The starting design is a 64-residue minibinder whose two helices lie against a helical surface of its target, the FlgN protein from Eubacteriales.

Target sequence: MKKADAQTLLTLMDELTELMTEYDRRTDRMVTNDLEVIQQVLLSRNELMDKMRQVKQSIMDIANAQVPAERELIRDILNNKPVTENLSYELRQLQSKMRHLHDIKSGIDEKDKKVTAVVRQSYEDVKAELESLKVDKKKIDYYSSVKLGGKGRTFNTNS

Starting binder sequence: SDPEKPLKEPIELEGYIIDFLKSVSPGELKEQTKRWLARHRFRKKIVKLLVAQDEELPGENAKM

The binder's second helix supplies most of the interface, reaching from target Leu133 past Leu42 to Lys56, while its first helix touches target Tyr123 and the region around Lys137. All structures and binding changes here are computed, not measured. Each step mutates the running best, initially this design.

Step 1 is Gly59→Ala, in the binder's tail, where glycine only grazes target Met60, Leu78 and Asn79. The calculation disfavors it, and glycine stays. Alanine gains no contacts, while binder Glu9 loses its salt bridge to target Lys127 and binder Leu50 leaves target Val119. The tail may need glycine's backbone freedom.

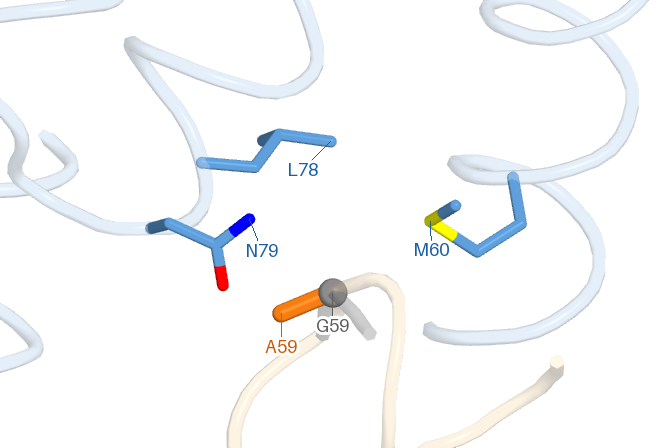
Gly59→Ala, with the old residue in gray, the new in orange, and target Met60, Leu78 and Asn79 in blue. Each close-up shows one of several predicted models, with close polar atoms joined by dashes; the text follows the consensus of the predictions, so the two can differ.

Step 2, Ala52→Val, changes a second-helix residue that brushes target Met49. Predicted binding is about the same, so alanine remains. Valine only skims target Met49 and Arg53, suggesting that its extra bulk is hardly buried.

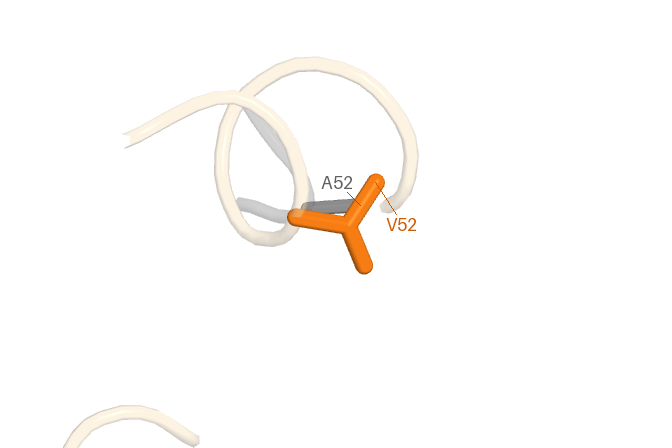
Ala52→Val, with no target residue close enough to be drawn.

Step 3 is Arg43→Ile. This second-helix arginine hydrogen-bonds to target Ser122 and rests against Val126. The mutation is predicted to boost binding and enters the running best. Isoleucine contacts target Leu35, Ser122 and Tyr123, and binder Gln53 gains a hydrogen bond to target Tyr23. A compact hydrophobic side chain probably suits this largely nonpolar patch better than a charge, which is costly to remove from water.

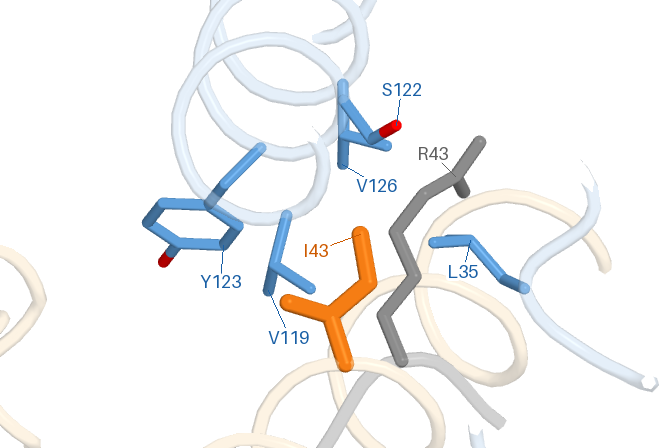
Arg43→Ile among target Leu35, Val119, Ser122, Tyr123 and Val126.

Step 4, Gln53→Tyr, replaces a second-helix glutamine that hydrogen-bonds to target Tyr23, Arg45, Asn46 and the Leu42 backbone. It is predicted to diminish binding and is dropped. Tyrosine lies against more residues and bonds to the backbone of target Leu42 and Asn46, but the bonds to target side chains disappear and the binder shifts. The ring apparently cannot replace an amide that both donates and accepts hydrogen bonds here.

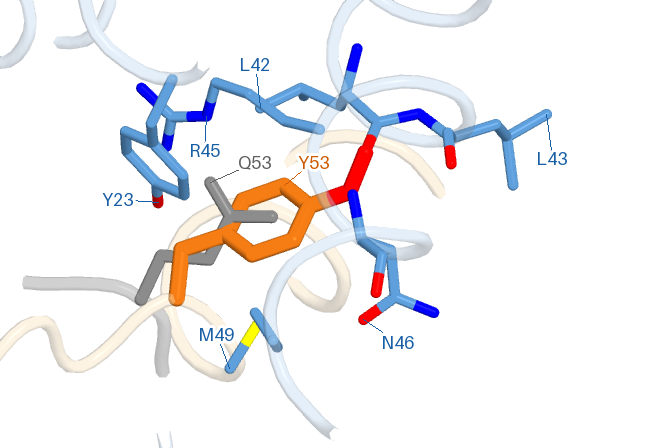
Gln53→Tyr beside target Tyr23, Leu42, Arg45, Asn46 and Met49.

Step 5 is Asn61→Glu, at a tail position in faint contact with target Lys105. The calculation is indifferent, and asparagine is retained. Glutamate just reaches target Asn79 and Lys81 without forming a salt bridge, which may be why its charge adds nothing.

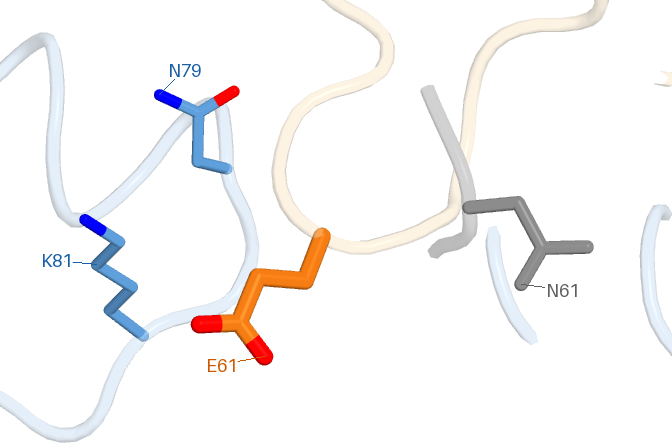
Asn61→Glu near target Asn79 and Lys81, with the old binder laid onto the new pose.

Step 6 makes two second-helix mutations, Gln32→Lys + Pro58→Phe. Glutamine skims target Leu133 and Asp136, while proline sits against target Leu16 and Met52. The pair is favored by the calculation and carried forward. Lysine settles on target Leu133, and phenylalanine on Lys105, Ile108 and Asp109. More buried nonpolar surface or relief from a helical proline could explain the gain, but neither mutation can be credited alone.

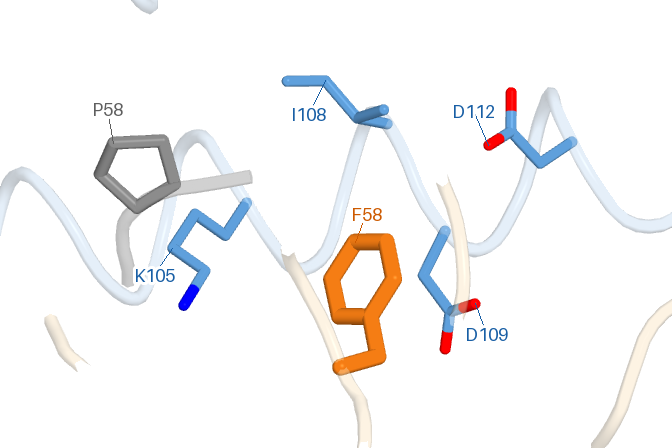
Pro58→Phe beside target Lys105, Ile108, Asp109 and Asp112, with the old binder superimposed on the new pose.

Step 7, Leu50→Val, shortens a second-helix side chain touching target Leu42 and Val119. Modelled binding holds level, and leucine stays. Valine keeps only the Leu42 contact, so reaching Val119 from here seems dispensable.

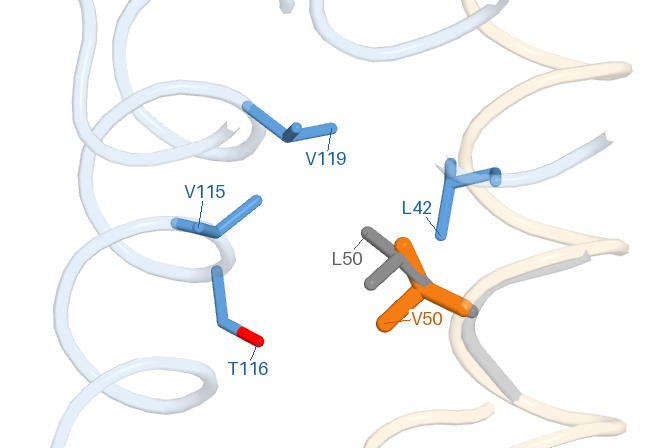
Leu50→Val with target Leu42, Val115, Thr116 and Val119.

Step 8 is Pro6→Leu, early in the first helix, where proline has no consistent target contact. The calculation favors it, making this the running best. Leucine leans on target Arg120, while binder Glu9 gains packing against target Tyr123 and Lys127, and binder Leu13 against Lys127. Proline lacks the backbone NH that a helix uses for hydrogen bonding, so removing it may help this helix seat itself.

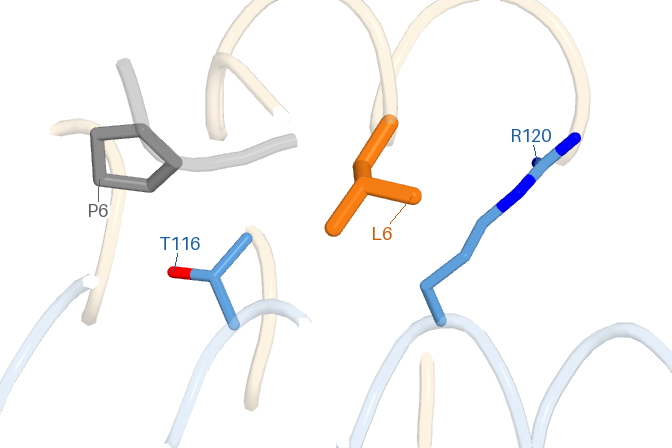
Pro6→Leu near target Thr116 and Arg120, with the old binder laid onto the new pose.

Step 9, Leu6→Val, trims the side chain now resting on target Arg120. Predicted binding is essentially unchanged, and leucine is kept. Valine has no lasting target contact, which suggests that the previous gain owed more to losing proline than to touching Arg120.

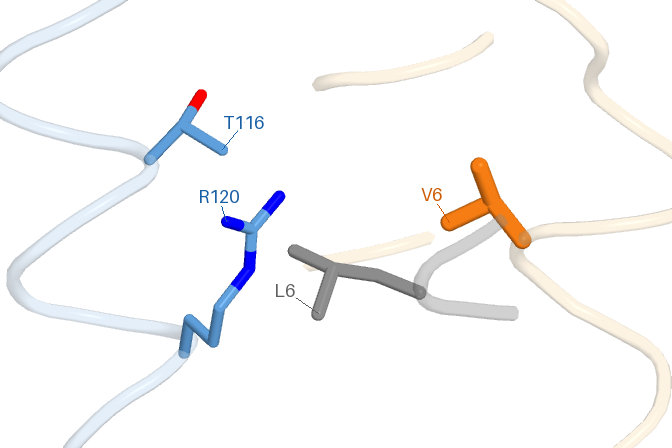
Leu6→Val near target Thr116 and Arg120.

Step 10 is Trp36→Leu. This second-helix tryptophan covers target Val126, Glu129, Leu130 and Leu133 and hydrogen-bonds to the Val126 backbone. A boost in binding is predicted, and leucine is adopted. It gives up the hydrogen bond and Leu133, but binder Leu13 and His40 now reach target Val126, and binder Phe20 reaches target Leu130. The smaller side chain plausibly lets both helices close around this hydrophobic ridge.

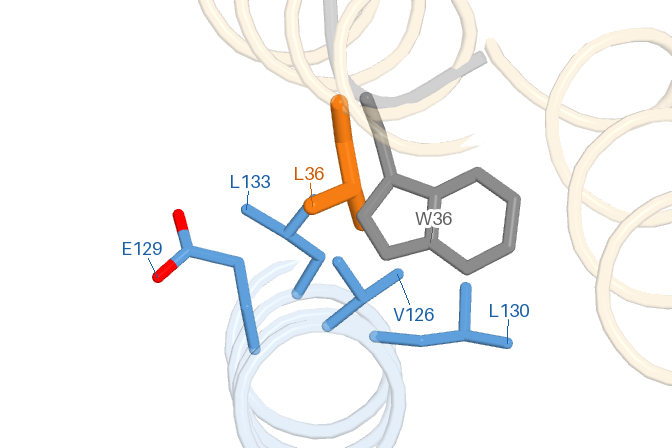
Trp36→Leu against target Val126, Glu129, Leu130 and Leu133.

Step 11, Pro10→Val, alters a first-helix residue lying against target Tyr123. It is favored by the calculation and joins the running best. Valine keeps that partner, while binder Leu6 gains packing against target Val119, Arg120 and Tyr123, and binder Leu50 loses target Val115 and Val119. As at position 6, a more regular helix is a likely explanation.

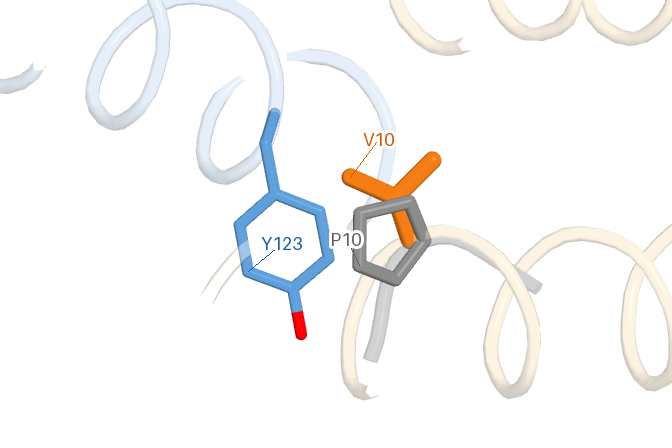
Pro10→Val beside target Tyr123.

Step 12 is Met64→Ile. The binder's terminal methionine nestles among target Leu16, Lys56, Ile59, Met60, Leu78 and Met98, with its backbone hydrogen-bonded to Lys105. The calculation has no clear preference, so methionine remains. Isoleucine preserves everything except the Leu78 contact, suggesting that the pocket accepts either hydrophobic shape.

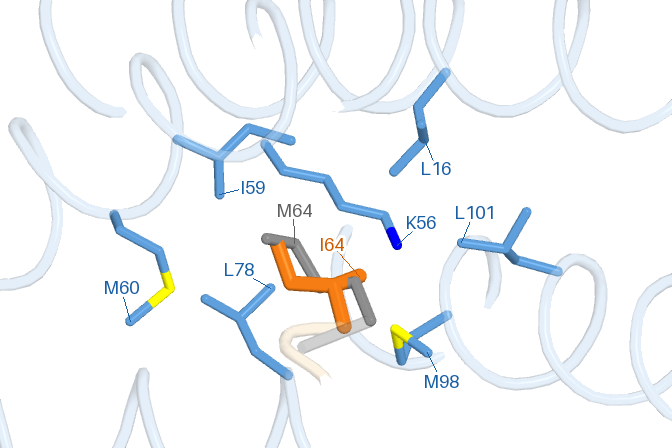
Met64→Ile among target Leu16, Lys56, Ile59, Met60, Leu78 and Met98.

Step 13 combines Pro3→Ile + Glu9→Ile in the first helix. Proline grazes target Thr116, while glutamate forms a salt bridge with target Arg120 and touches Tyr123. Predicted binding stays level, and neither mutation is kept. Binder Ile3 rests on Thr116, and Ile9 retains Tyr123 without the salt bridge. The effects may cancel, or both may be small, since proline is often tolerated at the start of a helix.

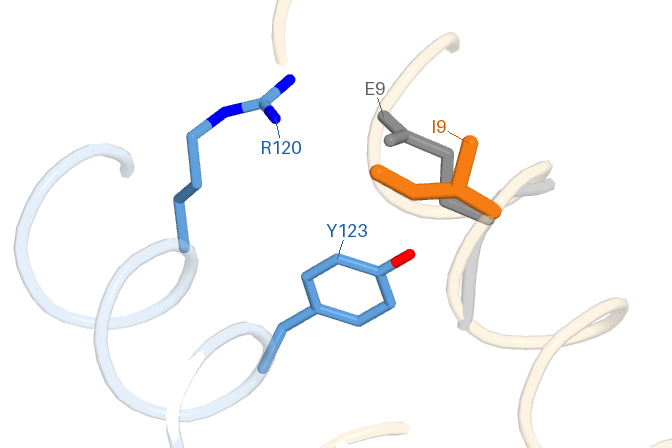
Glu9→Ile beside target Arg120 and Tyr123.

Step 14 is Lys32→Thr + Met64→Tyr, changing the lysine on target Leu133 and the methionine in the pocket around target Met60. The pair is neutral in the calculation and is set aside. Threonine still touches Leu133. Tyrosine loses target Leu16 and Ile59 but gains Asn79, and the tail backbone forms new hydrogen bonds to target Lys56. The tail seems to rearrange into a comparable fit.

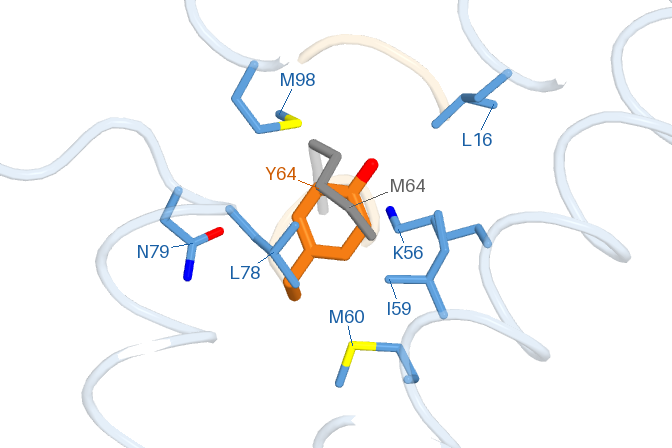
Met64→Tyr near target Leu16, Lys56, Met60, Leu78 and Asn79, with the old binder superimposed on the new pose.

Step 15, Glu9→Gln, removes the charge from the first-helix residue contacting target Arg120 and Tyr123. No real change in binding is predicted, and glutamate stays. Glutamine keeps Tyr123 and hydrogen-bonds to Arg120, so the salt bridge appears optional, consistent with step 13.

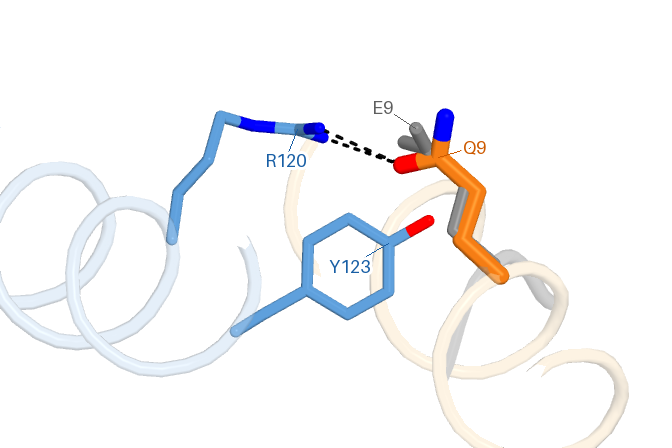
Glu9→Gln beside target Arg120 and Tyr123.

Step 16 is His40→Asp, where the second-helix histidine lies against target Val126. Computed binding is much the same, leaving histidine in place. The shorter aspartate scarcely reaches Val126, implying that this contact contributes little by itself.

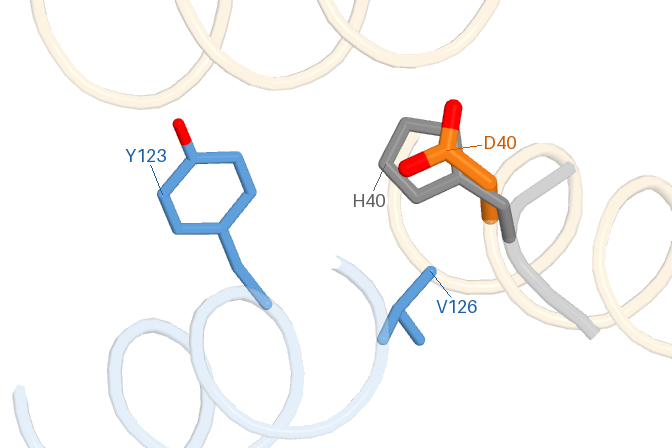
His40→Asp near target Tyr123 and Val126.

The best design overall carries Pro6→Leu + Pro10→Val + Gln32→Lys + Trp36→Leu + Arg43→Ile + Pro58→Phe. The calculation favors it over the start by a large margin and predicts its interface with confidence.

Final binder sequence: SDPEKLLKEVIELEGYIIDFLKSVSPGELKEKTKRLLARHRFIKKIVKLLVAQDEELFGENAKM

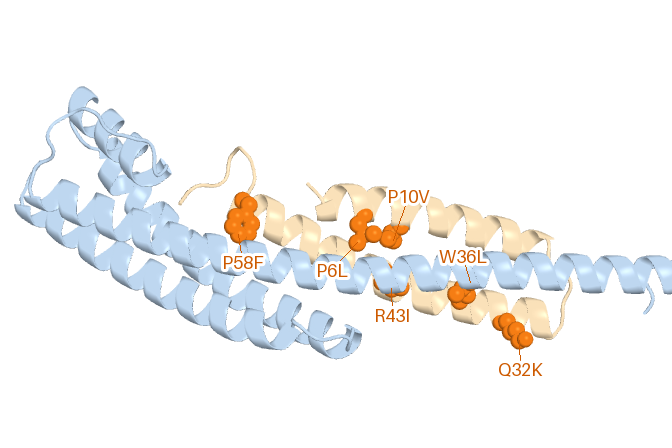
The final complex, with the target in pale blue, the binder in pale orange, and side chains that differ from the start as orange spheres.

For this target, the predictions favor compact hydrophobic side chains along the ridge formed by target Tyr123, Val126 and Leu130. That means leucine over tryptophan at binder position 36, isoleucine over arginine at 43, and aliphatic residues in place of proline at 6 and 10. Phe58 and Lys32 are favored as a pair. Binder Phe20, Leu29, Phe42, Ile46, Leu49 and Leu57 supply further nonpolar contact in the model, though none is varied here.

At the polar patch of target Tyr23, Arg45 and Asn46, the predictions favor the hydrogen-bonding amide of binder Gln53, while the pocket around target Met60 accepts methionine or isoleucine at binder position 64. The substitutions tried at binder positions 9, 40, 50, 52 and 61 make little predicted difference. The changes to avoid, by the calculation, are a bulky tyrosine at 53 and even a small alanine in place of Gly59.